# Mutational analysis of a minibinder against a DUF294 domain-containing protein

The target was a DUF294 domain-containing protein from Gammaproteobacteria, and the sequence studied may represent only one of its domains. The binding site was a largely helical surface with adjoining loops, presenting both hydrophobic and charged side chains.

Target sequence: MVYDLFDFETLYGDDSLTVALRSHLFEELRRKPRLLRLMVEDDATGGPALGLFNRLVPASDGERKGKIDLKRNGTRILADTARIYALSEGISATNTGDRLSALVHQGRLDNAFVESILAAYDELLDLTLAHQLRQASQGQALDKLIDPEELTPLEGESLRMAMRVIKRLQGRIQGEFGTIML

Starting binder, 64 residues: MTREELIEKLLENLYSEFEEIIVSKKSIEQLMDFVEKNGNEKLIEKGKKMLEKMAEKRKRFIRR

Modelled complex:
């Protein structure tokens, strides 16, 4: 919810209002360091679909039982984490790719790590598209819920590698923002 | 939901993801192959226009 304010872009072509609003929001983030911590805590409510020994773990109950949600357990975490880092550095970019590029340029995240994040995002999108093409071919409603039992061994390994990158990213941001008690 | 409605939704979904991050060439090719085989002339033209916009944005990204 609060993230929608930081993703605001000019809708009417008058950039002066957008710039002023964005500058005010960045100033509030500087004045209220606990706000970034709350964003990290909210990001942590979702997690990669990994269990012990980095095995894929589908949802255990509910509507998603037996499935892995490629958005909730994947791409949203990558996007939300990039947003939190970008906000902490005063970066005005509003999309994940530009945010990650700016973070590398500033030296906040190293290039090799960001390349792994981008590769993970791309693999999750590829898996999502393949899944949705199968759904469309069968006349089914589109979703992002995959059954790990239906993945080829190569697809399963690619998904596991992407989830490990998400785990590393969440662990890093939680260590940098979420456990500091000052 | 009709086949045409599903294909249009796939195109819109891919374009939305491309605006968030540069989508791989593999994904774009897979979707367009599906659209060309299963879509009508209107959907094929929509997909080709989206491809032109994606290609132009990809050129700018690669030059960085």
């Amino acid at each position: 919810m609060v993230y929608d304010l930081f993703d605001f872009e000019t809708l009417y072509g008058d950039d002066s209002l957008t710039v002023a609003l964005r500058s005010h929001l960045f100033e509030e983030l500087r004045r209220k360091p606990r706000l970034l911590r709350l964003m990290v805590e909210d990001d942590a409510t979702g997690g990669p679909a990994l269990g012990l020994f980095n095995r894929l773990v589908p949802a255990s109950d509910g509507e998603r039982k037996g499935k892995i949600d490629l958005k909730r357990n994947g791409t949203r975490i990558l996007a939300d984490t990039a947003r939190i880092y970008a906000l902490s550095e005063g970066i005005s970019a509003t999309n994940t790719g530009d945010r990650l590029s700016a973070l590398v340029h500033q030296g906040r995240l190293d290039n090799a790590f960001v390349e792994s994040i981008l590769a993970a995002y791309d693999e999750l999108l590829d898996l999502t598209l393949a899944h949705q093409l199968r759904q469309a071919s069968q006349g089914q409603a589109l979703d992002k819920l995959i059954d790990p039992e239906e993945l080829t061994p190569l697809e399963g390994e690619s998904l596991r590698m992407a989830m490990r990158v998400i785990k590393r990213l969440q662990g890093r941001i939680q260590g940098e923002f979420g456990t500091i008690m000052l | 939901m009709t086949r045409e409605e599903l294909i249009e939704k796939l195109l819109e979904n891919l374009y939305s993801e491309f605006e968030e991050i540069i989508v791989s060439k593999k994904s774009i090719e897979q979707l367009m192959d599906f659209v060309e085989k299963n879509g009508n002339e209107k959907l094929i033209e929509k997909g080709k226009k989206m491809l032109e916009k994606m290609a132009e944005k990809r050129k700018r990204f690669i030059r960085r």

In the starting complex, the binder's first helix ran from target L142 towards target T96, the following loop lay against target L118 and Y121, and the second helix met target L129 and L133. Nothing was measured in the laboratory: all structures and outcomes were computed. Each mutant was built from, and compared with, the best design so far, termed the parent. Residues belong to the binder unless identified as the target's.

## 1. K9Q

Applied to the starting binder, K9Q yielded a tighter predicted binder. Position 9, in the first helix, packed against target L142 as either lysine or glutamine, while neighbouring L10 gained contact with target L133. A neutral side chain may suit the edge of this hydrophobic patch better than a positive one, although the contacts offered little explanation. This mutant became the parent.

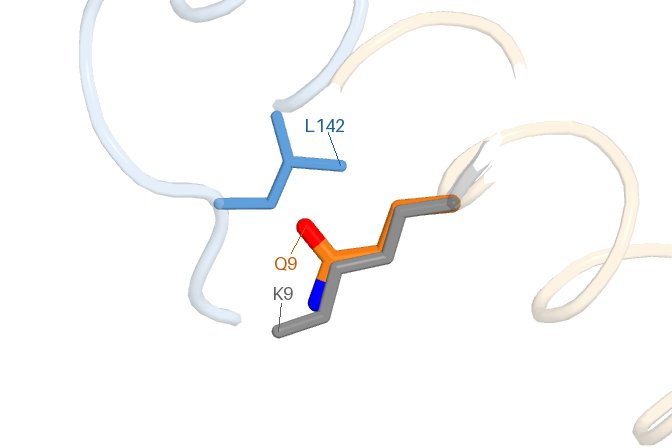
K9Q beside target L142, with the old side chain in gray, the new one in orange and target residues in blue. In every panel, a dashed line is a polar contact in that particular model; some don't hold up in repeat predictions, and the text doesn't count them.

## 2. L6Y, I21F and Q30M

Following L6Y, I21F and Q30M, the modelled complex was far more stable. In the first helix, Y6 kept the leucine's packing against target A136, G139 and L142, reached target Q140, and hydrogen-bonded to the backbone of target G139 and Q140. In the loop, F21 extended the isoleucine's contacts with target L118 and Y121 to target T96, G97 and L100. In the second helix, M30 packed against target D126 and L129, where glutamine had only grazed the surface.

Each change made chemical sense: a hydroxyl for exposed backbone, a broad ring for a hydrophobic hollow, and a flexible nonpolar chain beside a leucine. Their shares of the gain could not be separated here, and all three were carried into the new parent.

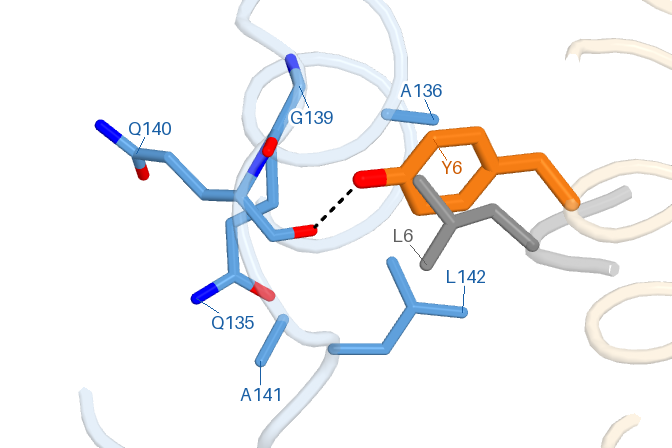
L6Y among target A136, G139, Q140 and L142.

## 3. L10E, S24G and I62V

With L10E, S24G and I62V, predicted affinity fell far below the parent's. No reliable pose emerged, so only the parent's contacts could guide interpretation. There, L10 packed against target Q132, L133 and L142, a setting likely to disfavour a carboxylate. S24 hydrogen-bonded to target D126, which glycine has no side chain to do, whereas I62 was peripheral. The parent was kept.

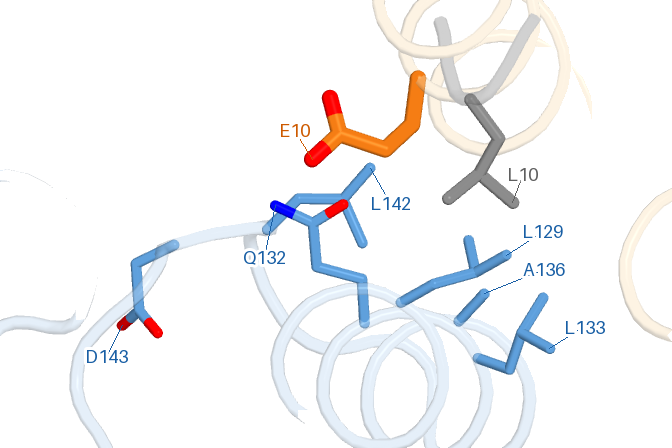
L10E laid onto the parent's pose, near target Q132, L133 and L142.

## 4. E20K

E20K yielded a binder predicted to be about equivalent to the parent. At the end of the first helix, E20 had packed against target T96 and formed several hydrogen bonds with it. Lysine gave up part of this network and approached the like charge of target K71, but kept the backbone-to-backbone bond with target T96 and added a backbone bond to target N95. The main chain thus appeared more important than the side chain. The mutation was not adopted.

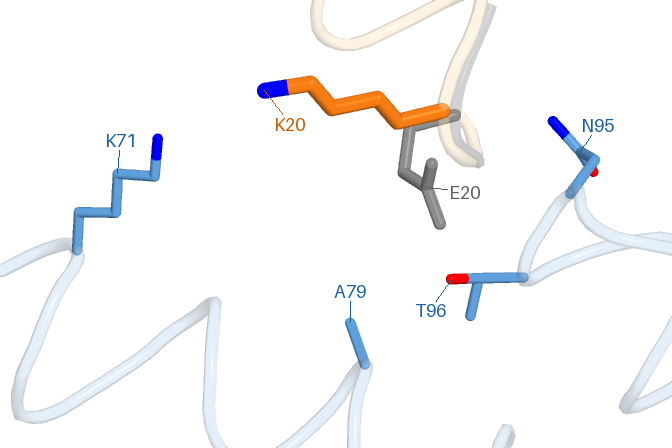
E20K near target K71, N95 and T96.

## 5. F18A, E20T and N40T

After F18A, E20T and N40T, the complex was predicted to be about as stable as before. T20 preserved the backbone pairing with target T96. Neither F18 nor N40 had made steady contact with the target, and A18 only brushed target N95, which probably explains why even losing an aromatic ring was tolerated. The parent was unchanged.

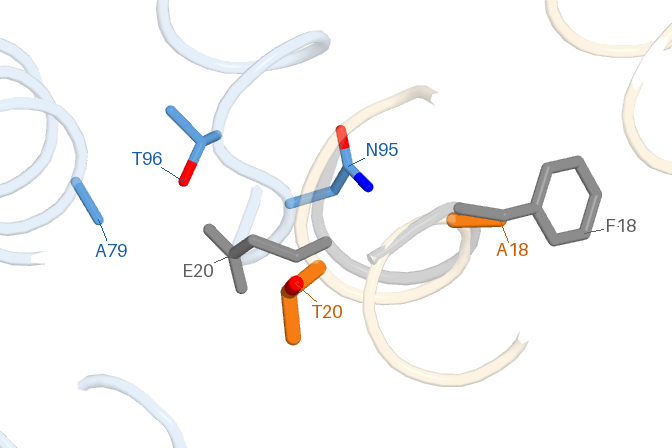
E20T and F18A near target A79, N95 and T96.

## 6. K57R

Predicted affinity was essentially retained with K57R. This third-helix lysine had no consistent target partner, and arginine hardly reached target N95. A conservative exchange at the margin of the interface evidently offered little, and it was not carried forward.

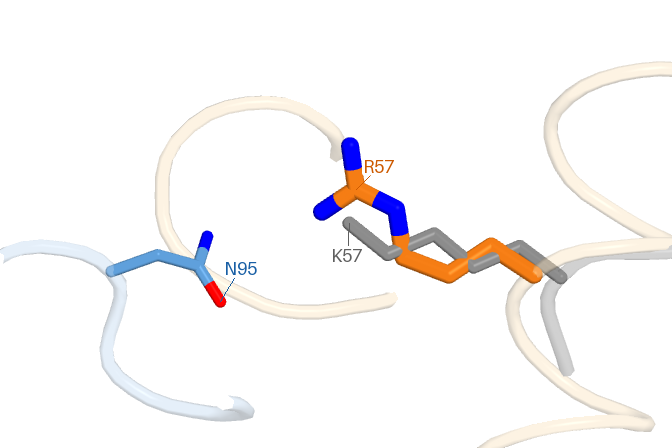
K57R near target N95.

## 7. Q9E, E20T and R64Q

Together, Q9E, E20T and R64Q gave a binder computed to match the parent. E9 still packed against target L142, and T20 again held target T96 through its backbone. At the C-terminus, Q64 hydrogen-bonded to target S101, which arginine had only skimmed. The added bond brought no net benefit, perhaps because it was exposed to water, and the parent remained.

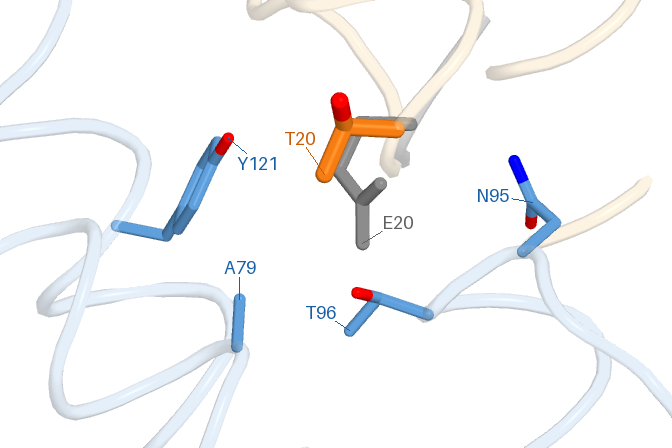
E20T near target N95, T96 and Y121.

## 8. Y6L, E19F and S24G

Following Y6L, E19F and S24G, the modelled complex was much less stable. L6 retained packing against target A136 and L142 but lost the tyrosine's hydrogen bonds to the target's loop. G24 bonded to target D122 through its backbone but no longer engaged target D126. Position 19 stayed marginal, beside target N95. The loss of hydroxyl groups at two separate parts of the interface was the likeliest cause, and the mutant was discarded.

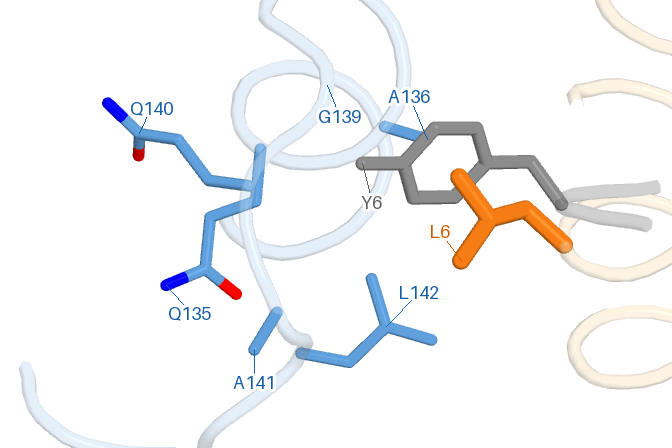
Y6L among target A136, G139, Q140 and L142.

## 9. Y6F, E20R and F21Y

Predicted affinity was sharply diminished by Y6F, E20R and F21Y. Despite keeping the ring, F6 lost contact with target G139 and Q140, suggesting that the hydroxyl had secured them. Y21 left target G97, L100 and L118 and touched target L125 instead, as though the hollow could not accommodate a polar tip. R20 approached target K71, much as lysine had done without penalty. Positions 6 and 21 were therefore the stronger suspects, and the parent was retained.

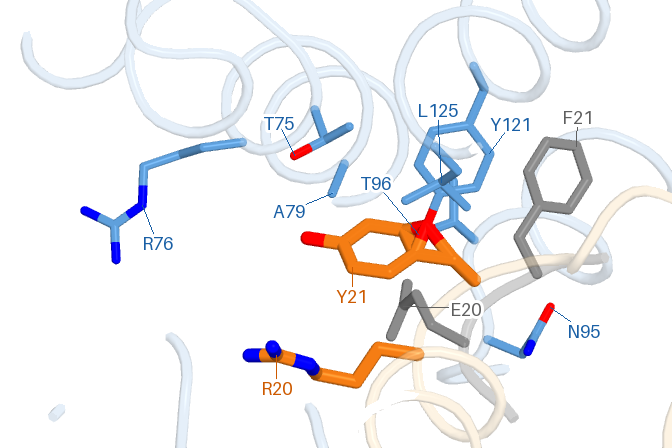
F21Y and E20R near target N95, T96, Y121 and L125.

## 10. S24G, K26R and L31F

S24G, K26R and L31F yielded a far looser predicted binder, although some contacts were added. In the second helix, R26 formed salt bridges with target E123 and D126, and F31 packed against target L129. However, G24 lacked the serine's bond to target D126, while F21, I22 and M30 all lost packing. Glycine may have loosened the loop, though the bulkier F31 could also have contributed. None of these mutations was kept.

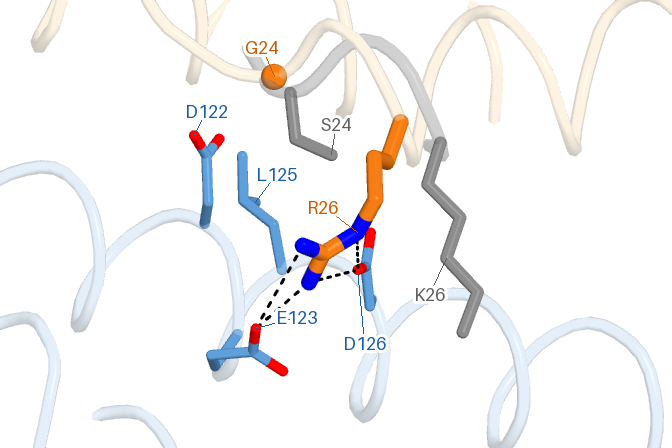
K26R and S24G near target D122, E123 and D126.

## 11. F21D, S24A and R58K

Following F21D, S24A and R58K, the complex was predicted to be far less stable, and the binder could not be placed with confidence. Judging from the parent, aspartate would put a charge in the hollow lined by target L100, L118 and Y121, and alanine would remove the hydrogen bond to target D126. Lysine might have preserved the salt bridge from R58 to target D122, but this could not be assessed. The parent stood.

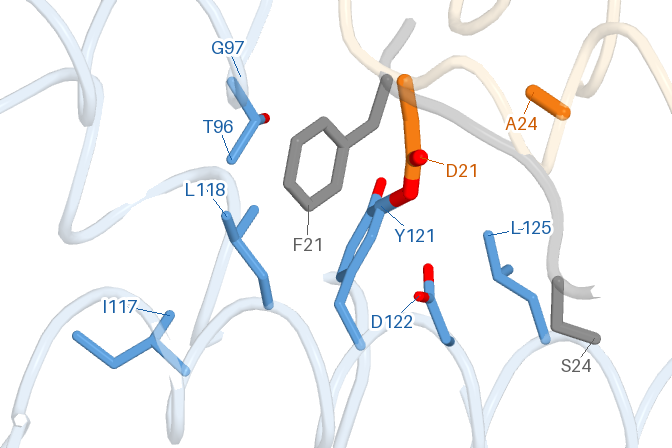
F21D and S24A with target L118, Y121, D122 and L125.

## 12. Y6L, S27G and F34Y

With Y6L, S27G and F34Y, computed affinity dropped steeply. L6 could not form the tyrosine's bonds to the target backbone. G27 lost the serine's hydrogen bonds to target D126 and may also have weakened the second helix. Y34 kept its packing against target L133 and gained hydrogen bonds to target S137, but any benefit was outweighed. The mutant was set aside.

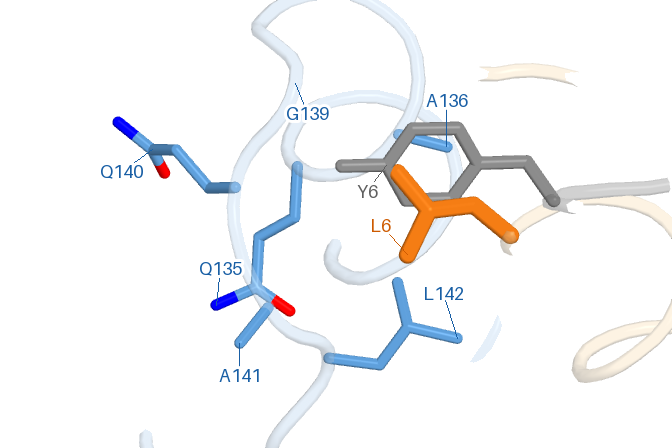
Y6L beside target A136, G139 and L142.

## 13. E19Q, I62L and R64Q

E19Q, I62L and R64Q produced a binder of about the parent's predicted strength. Positions 19 and 62 remained at the fringe, near target N95 and L118 respectively. Q64 again bonded to target S101 without evident gain, suggesting that the C-terminus mattered little. The parent was kept.

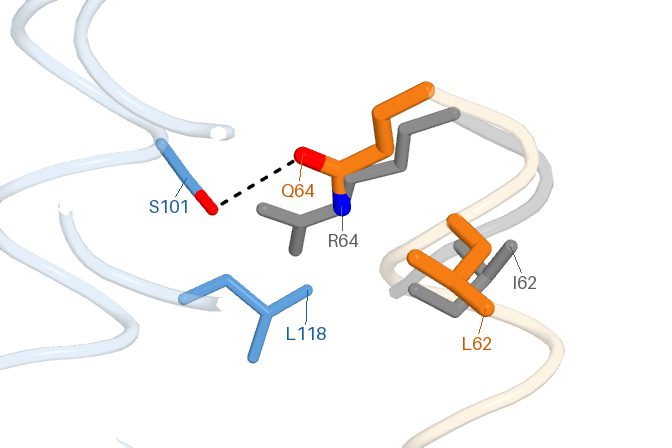
R64Q and I62L near target S101 and L118.

## 14. E20T

Following E20T alone, the modelled complex was about equally stable. Threonine lost the glutamate's packing against target T96 but maintained backbone hydrogen bonds to target N95 and T96. This supported the view that the acidic side chain was dispensable, and E20 was left in place.

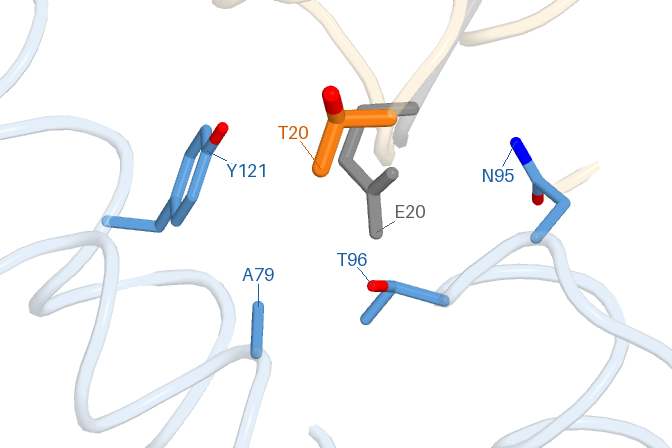
E20T with target A79, N95 and T96.

## 15. M30Q

Predicted affinity was diminished by M30Q. The restored glutamine only grazed target L129 and L133, whereas methionine had packed against target D126 and L129. L10 also lost contact with target L133, and S27 lost its backbone bond to target D126. This single reversion isolated a contribution from M30, probably because its nonpolar chain covers the target's leucine better than an amide does. Methionine was retained.

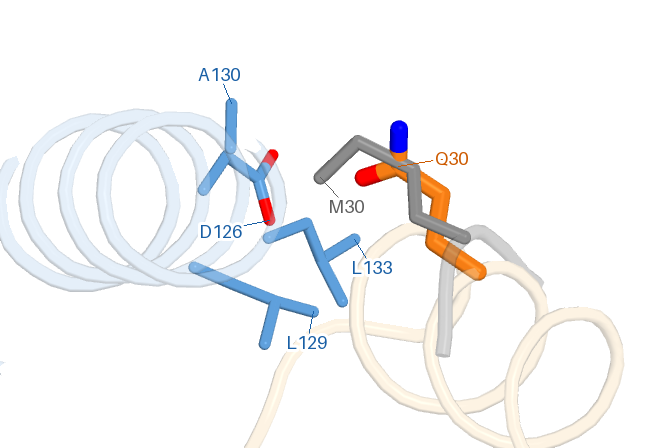
M30Q near target D126, L129 and L133.

## 16. E20I

E20I yielded a binder expected to perform much like the parent. Isoleucine has no polar side-chain atoms, yet its backbone bonded to target N95 and T96 just as threonine's had. Position 20 had now accepted acidic, basic, polar and hydrophobic residues, consistent with a main-chain role. The mutation was not adopted.

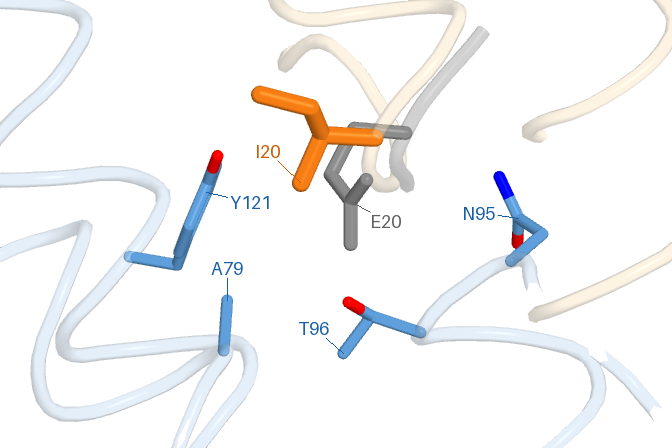
E20I near target N95, T96 and Y121.

## 17. Y6L, Q9E and M50K

After Y6L, Q9E and M50K, the complex was predicted to be much less stable. L6 packed against target A136, G139 and L142 but lacked the hydrogen bonds to target G139 and Q140. E9, tolerated in mutant 7, still touched target L142, and position 50 made no steady target contact. Y6L was thus the most plausible cause, although M50K might have disturbed the binder's own fold. The parent was unchanged.

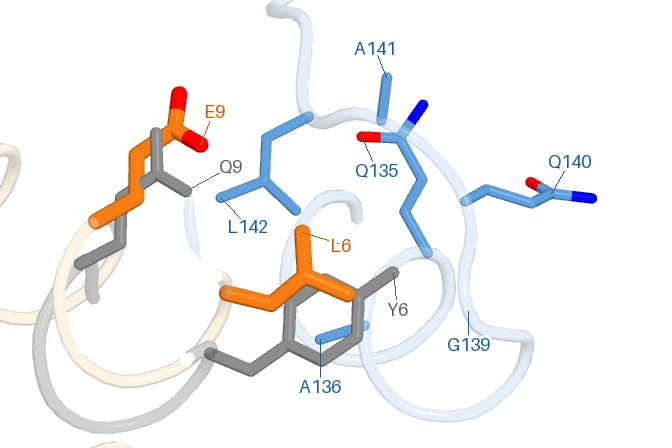
Y6L and Q9E near target A136, G139 and L142.

## 18. L10Y, F21Y and F61R

Predicted affinity was greatly reduced by L10Y, F21Y and F61R, and the binder shifted on the target. Y10 kept the leucine's partners, but Y21 packed only against target Y121 and L125, and R61 lost the phenylalanine's contact with target V114. Y6 also disengaged from target G139 and Q140. Tyrosine at position 21 had again left the hollow, although the shift could not be assigned to one mutation. This mutant was not carried forward.

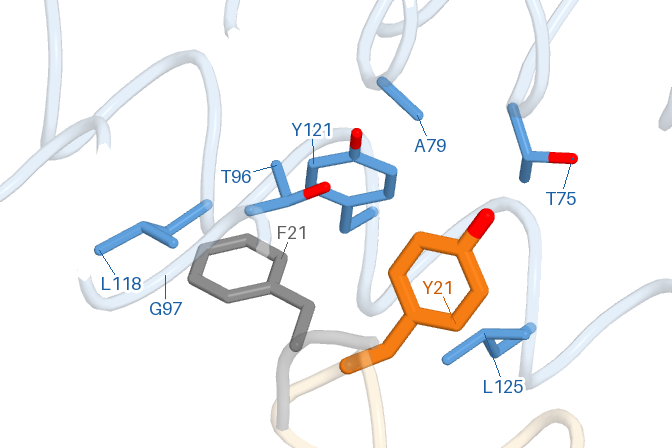
F21Y near target T96, L118, Y121 and L125.

## The best design and the target's preferences

The best design was mutant 2, which carried L6Y, K9Q, I21F and Q30M. Its interface was modelled with confidence, and its predicted binding far exceeded that of the starting binder.

Final sequence: MTREEYIEQLLENLYSEFEEFIVSKKSIEMLMDFVEKNGNEKLIEKGKKMLEKMAEKRKRFIRR

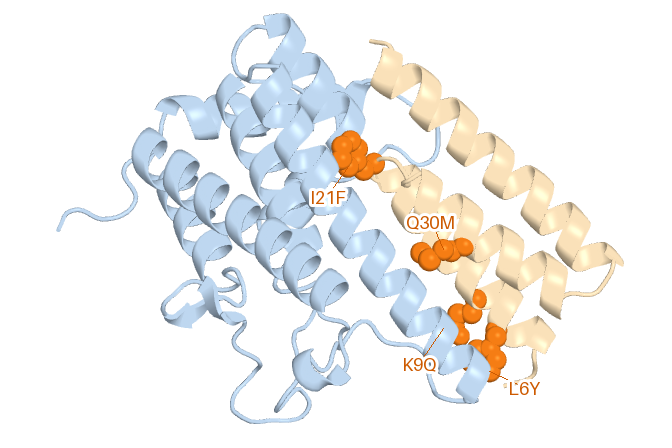
The final complex, with the target in pale blue, the binder in pale orange and side chains that differ from the start as orange spheres.

The predictions favoured hydrophobic packing flanked by well-placed hydroxyl groups. Position 6 suited tyrosine, which bonded to the backbone of target G139 and Q140. Position 21 suited phenylalanine, in the hollow formed by target L100, L118 and Y121. L10 and M30 covered target L133, L142 and L129, while S24 and S27 engaged target D126. Only the preferences for glutamine over lysine at position 9 and methionine over glutamine at position 30 were isolated; the others were inferred from combined mutants.

Position 20 accepted varied side chains while its backbone paired with target T96, and the changes tolerated at positions 18, 40, 57 and 64 brought no gain. The predictions argued against removing the hydroxyls at positions 6, 24 and 27, placing a charge at position 10, or introducing a polar group at position 21 or 30. New salt bridges and hydrogen bonds at the periphery did not make up for disrupting these central contacts.